Biochemist: The target is a TusA-related sulfurtransferase from Marinomonas.

Target sequence: MLPIDTTEYDVFIDALEDRCPMPLLKTKMALTKMSMNGRLCIVASDEGSMKDIPRYIEMSEYIMEQSQIIDGVYMFVIRKGDV

Starting minibinder: QEEEEEEEELIEAAKETLIEMINIFNEKIGDDEELVKEIIKKLNKIDDNKELIKQLRKIAKLLDKKKPPEEAEELKKELIYNAKRFVDFFEEQQ

All structures and binding effects here are computed, not measured.

Would you keep or drop a candidate with the binder mutations Glu9→Thr + Glu20→Tyr + Leu75→Phe?

Structural biologist: Drop it; predicted binding suffers. In the starting binder, Glu9 forms a salt bridge with target Lys33, Glu20 pairs with target Lys28 and hydrogen-bonds to target Tyr56, and Leu75 rests on target Met59. The candidate cannot be placed reliably, so the cause is unclear.

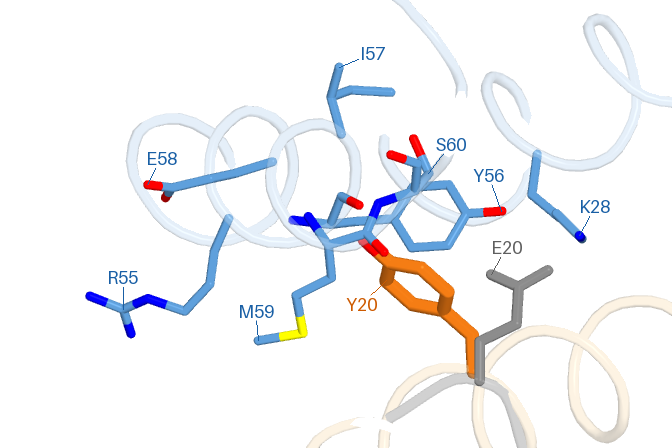
Glu20→Tyr is overlaid on the earlier pose, old side chain gray and new orange, with target residues including Lys28, Tyr56 and Met59 in blue. In every panel, a dashed line is a polar contact in that particular model; a bond that most other predictions lack is treated as absent in the text.

Biochemist: What do you expect from Glu20→Asp?

Structural biologist: A large predicted improvement, making this the parent sequence. Asp20 keeps the salt bridge to target Lys28 and the hydrogen bond and packing with target Tyr56. Binder Glu16, Met21 and Glu78 gain contacts with target Thr32, Tyr56 and Met59, respectively. The shorter acid may let the helices settle closer.

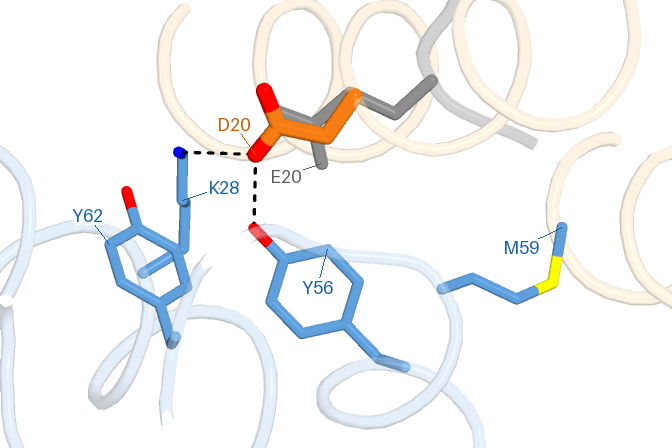
Glu20→Asp is shown with target Lys28, Tyr56, Met59 and Tyr62.

Biochemist: Is Leu10→Phe + Ala14→Ser + Arg85→Gly likely to hurt the interaction?

Structural biologist: Yes, severely, by prediction. Binder positions 10 and 14 keep their contacts, but Gly85 gives up arginine's packing on target Cys20 and Pro21 and its hydrogen bond to the Cys20 backbone. The pose shifts, and binder Thr17 leaves target Tyr56. Glycine may loosen helix 4, though its effect isn't isolated.

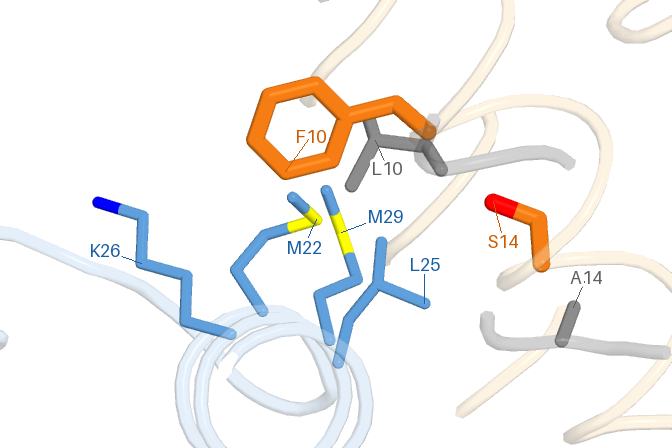
Leu10→Phe + Ala14→Ser are shown with target Met22, Leu25 and Met29.

Biochemist: In what direction, if any, would Leu10→Met + Glu16→Met move binding?

Structural biologist: Downward, in the model. Met10 covers target Met22, Leu25 and Met29 as leucine does, while Met16 trades a hydrogen bond to target Thr32 for packing there and on target Lys28. The contacts offer no clear explanation.

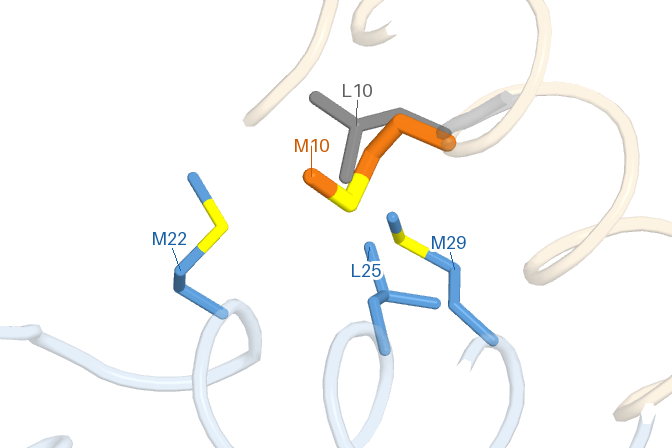
Leu10→Met appears beside target Met22, Leu25 and Met29.

Biochemist: Would you keep Ala14→Tyr + Phe86→Met?

Structural biologist: Drop it; predicted binding suffers badly. Tyr14 lies against target Leu25, which alanine only grazes, but Met86 loses phenylalanine's contact with target Leu24. Binder Asp20 also lets go of target Tyr56. The bulky tyrosine may wedge helix 1 outward, or the missing ring may matter.

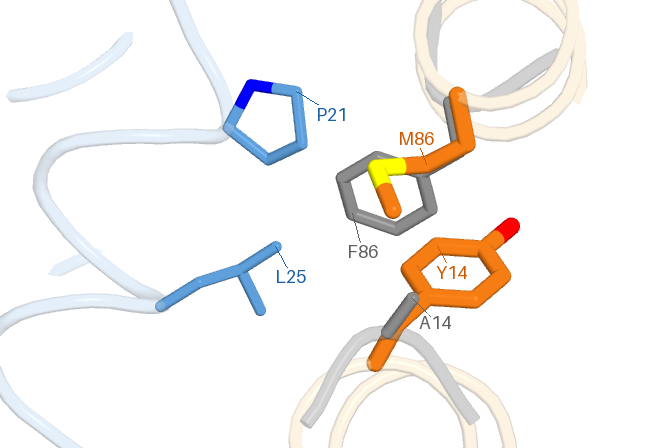
Ala14→Tyr + Phe86→Met appear near target Pro21 and Leu25, with the old binder overlaid on the new pose.

Biochemist: How should Leu10→Asp + Asp20→Gln + Phe89→Asp compare with the parent sequence?

Structural biologist: Binding is expected to be greatly impaired, and no dependable arrangement emerges. Binder Leu10 and Phe89 normally cover the greasy patch around target Met22 and Leu25, where carboxylates would probably be costly to bury. Neutral Gln20 also cannot form the salt bridge to target Lys28.

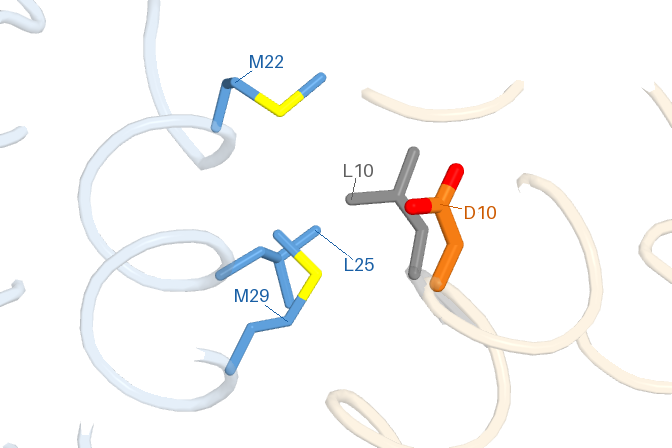
Leu10→Asp is overlaid on the earlier pose beside target Met22, Leu25 and Met29.

Biochemist: Would Leu10→Gln alone hurt?

Structural biologist: Yes, it is predicted to. Gln10 still reaches target Met29 but loses target Met22 and Leu25, and binder Phe86 slips off target Leu24. This single mutation suggests that the patch needs a nonpolar partner.

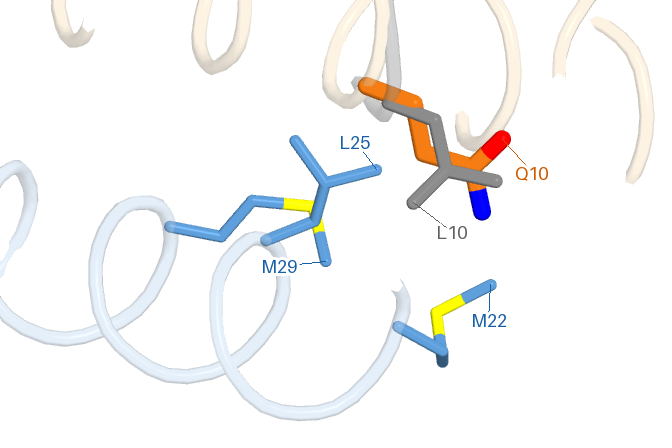
Leu10→Gln is shown with target Met22, Leu25 and Met29.

Biochemist: Which way would Met21→Leu + Glu78→Pro move binding?

Structural biologist: Downward, by prediction. Leu21 retains contact with target Tyr56 and Met59. Pro78 stays against target Arg55 but forfeits the salt bridge, and binder Asp20 loses its packing on target Tyr56. Proline, lacking a backbone NH, may also distort helix 4.

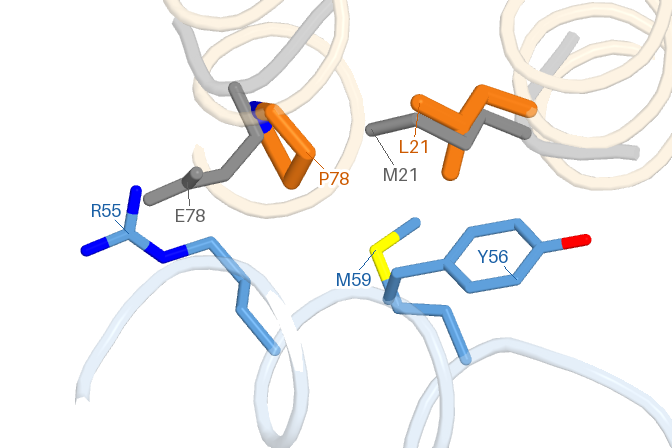
Met21→Leu + Glu78→Pro appear with target Arg55, Tyr56 and Met59.

Biochemist: Keep or drop Glu9→Arg?

Structural biologist: Either way; predicted binding hardly shifts, so the parent sequence stays. The salt bridge to target Lys33 disappears, and Arg9 merely brushes target Met29. That ion pair apparently contributes little.

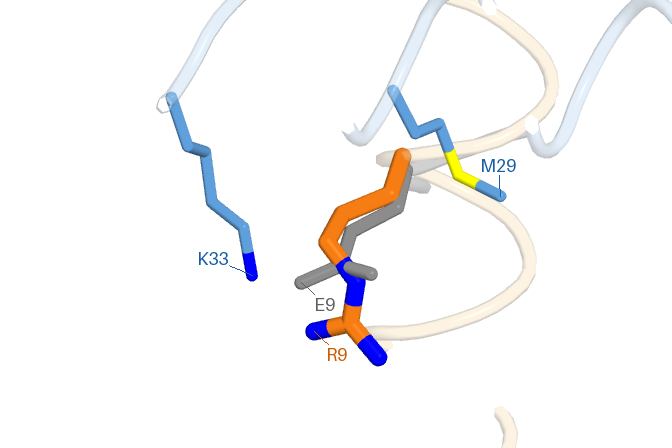
Glu9→Arg is shown near target Met29 and Lys33.

Biochemist: What is the expected outcome of Thr17→Ile + Glu78→Asp?

Structural biologist: Improved predicted binding, and both mutations are carried forward. Where Thr17 leans on target Tyr56, Ile17 also reaches target Leu24 and Lys28. Asp78 loses target Met59 but preserves the salt bridge to target Arg55. Replacing a hydroxyl with hydrocarbon plausibly suits this largely nonpolar surface, though neither mutation is tested alone.

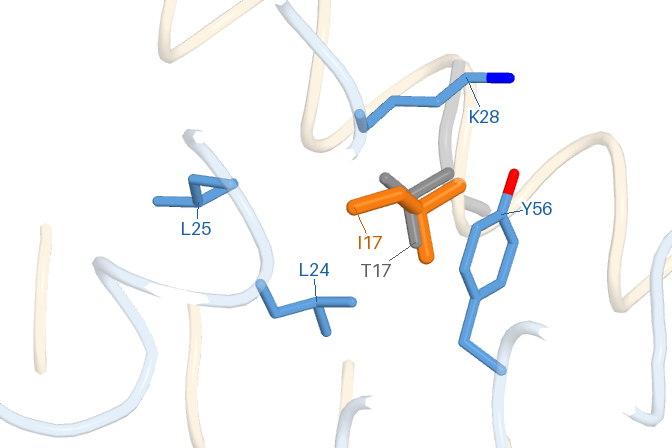
Thr17→Ile appears among target Leu24, Leu25, Lys28 and Tyr56.

Biochemist: Is Ile53→Val + Leu79→Ile + Phe86→Leu likely to hurt?

Structural biologist: Yes, modelled binding weakens. Binder positions 53 and 79 make no consistent target contact before or after. Leu86 still meets target Pro21 and Leu25, while binder Met21 loses target Tyr56. Leucine may fill the space less well than a ring, or the other mutations may alter the binder's own packing.

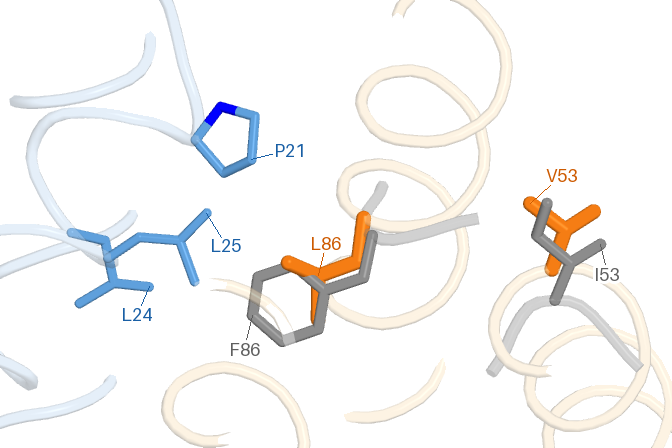
Ile53→Val + Phe86→Leu are shown with target Pro21, Leu24 and Leu25.

Biochemist: In what direction would Ala13→Glu + Glu74→Arg take binding?

Structural biologist: Sharply downward, in the model. Ala13 simply sits against target Lys28. Glu13 forms a salt bridge with that lysine, as does binder Glu16, while binder Asp20 loses its own. Arg74 turns an attraction to target Arg55 into a meeting of like charges. Both competition for the lysine and repulsion could contribute.

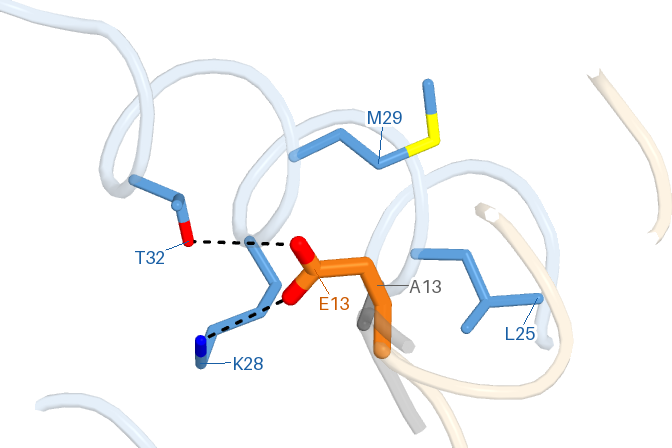
Ala13→Glu appears with target Leu25, Lys28, Met29 and Thr32.

Biochemist: Would you keep Glu9→Asp + Phe86→Leu?

Structural biologist: Drop it; computed binding suffers. Asp9 loses the salt bridge to target Lys33 and most contact with target Met29, while Leu86 keeps target Pro21 and Leu25. Since arginine is tolerated at binder position 9, and both Leu86 candidates fare worse, I suspect the lost ring.

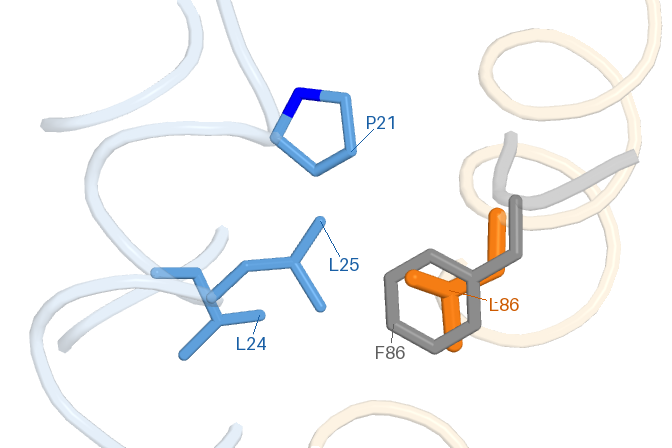
Phe86→Leu is shown beside target Pro21, Leu24 and Leu25.

Biochemist: How should Lys77→Glu compare with the parent sequence?

Structural biologist: Predicted binding is comparable, and the mutation isn't adopted. Neither side chain has a lasting contact with the target, which probably explains why reversing the charge matters so little.

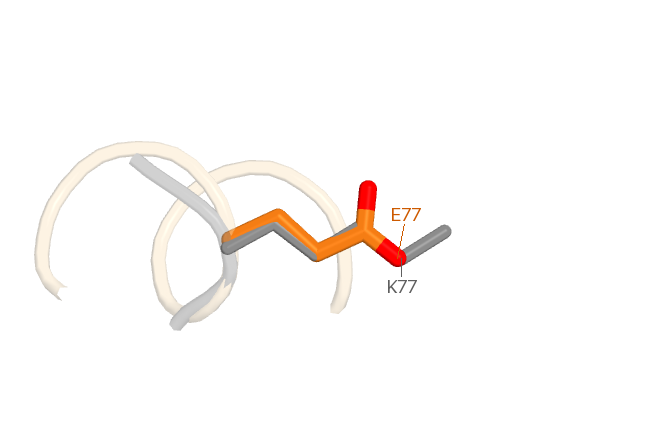
Lys77→Glu is shown with no target residue close enough to draw.

Biochemist: Would Ile24→Val + Glu74→Gln + Asn82→Ile hurt the interaction?

Structural biologist: No, it is predicted to help, and this becomes the parent sequence. Val24 stays on target Met59, and Gln74 gives up the salt bridge to target Arg55. Whereas Asn82 only skims target Asp52, Ile82 packs against it and target Leu24. Binder Ile17, Tyr81 and Phe86 gain target Leu25, Arg55 and Leu24, respectively. Fuller nonpolar packing may outweigh the lost ion pair, but no single mutation can be credited.

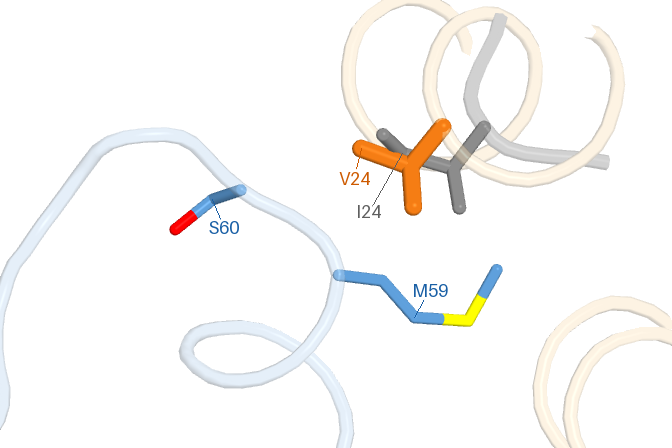
Ile24→Val appears beside target Met59 and Ser60.

Biochemist: Which way, if any, would Glu16→Trp + Arg85→Gln move binding?

Structural biologist: Predicted binding stays about level, so neither is carried forward. Trp16 loses the hydrogen bond to target Thr32 and only grazes target Lys28. Gln85 keeps target Cys20 but loses target Pro21 and a salt bridge to target Asp52. Those polar links seem dispensable.

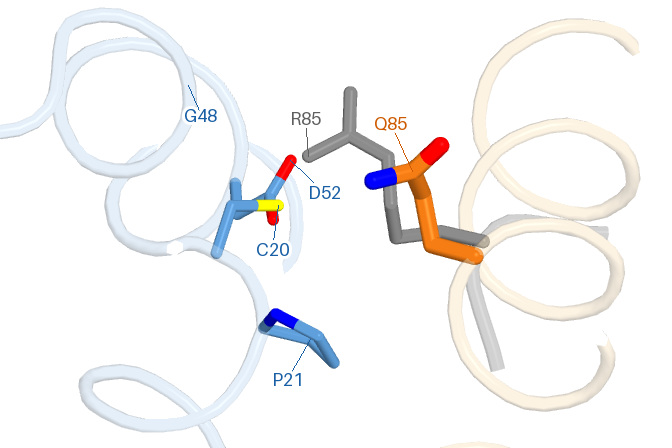
Arg85→Gln is shown with target Cys20, Pro21, Gly48 and Asp52.

Biochemist: Keep or drop Glu16→Asp?

Structural biologist: Either way; expected binding is much the same, and the parent sequence stands. The shorter acid makes only glancing contact with target Lys28 and Thr32, again suggesting that glutamate's hydrogen bond to that threonine adds little.

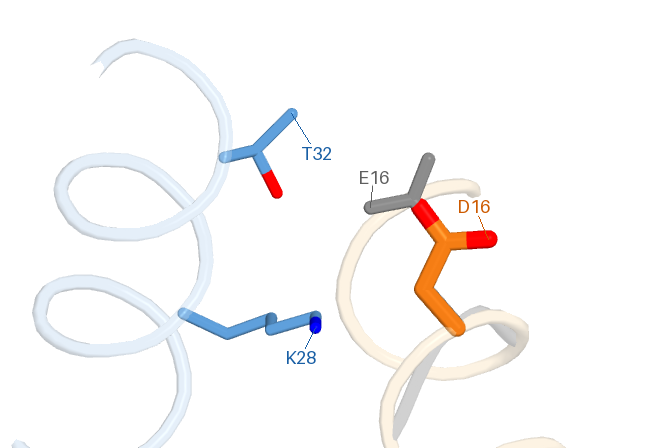
Glu16→Asp appears near target Lys28 and Thr32.

Biochemist: Which design is best overall?

Structural biologist: The one carrying Thr17→Ile + Glu20→Asp + Ile24→Val + Glu74→Gln + Glu78→Asp + Asn82→Ile. It is predicted to bind far better than the starting binder, with a confidently modelled interface.

Its sequence: QEEEEEEEELIEAAKEILIDMINVFNEKIGDDEELVKEIIKKLNKIDDNKELIKQLRKIAKLLDKKKPPEEAEQLKKDLIYIAKRFVDFFEEQQ

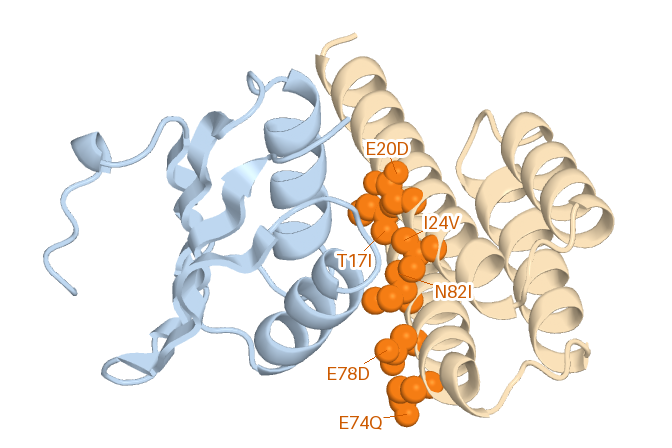
The whole final complex shows the target in pale blue and the binder in pale orange, with side chains that differ from the start as orange spheres.

Biochemist: What does this target want from a binder?

Structural biologist: The predictions favor a broad nonpolar face on helices 1 and 4. Binder Leu10, Phe86 and Phe89 cover the patch formed by target Pro21, Met22, Leu25 and Met29. Binder Ile17 and Ile82 meet target Leu24, while binder Met21, Val24 and Leu75 surround target Met59.

They also favor well-placed acids. The short Asp20, facing target Lys28 and Tyr56, is the one gain traced to a single mutation, and binder Asp78 pairs with target Arg55. Binder positions 9, 16 and 77 tolerate the single mutations tried.

The clearest thing to avoid is a polar side chain at binder position 10. Less certainly, because these mutations come in combinations, the predictions disfavor an acid at binder position 13 or 89, bulk at 14, positive charge at 74, proline at 78, glycine at 85, and losing the aromatic ring at 86.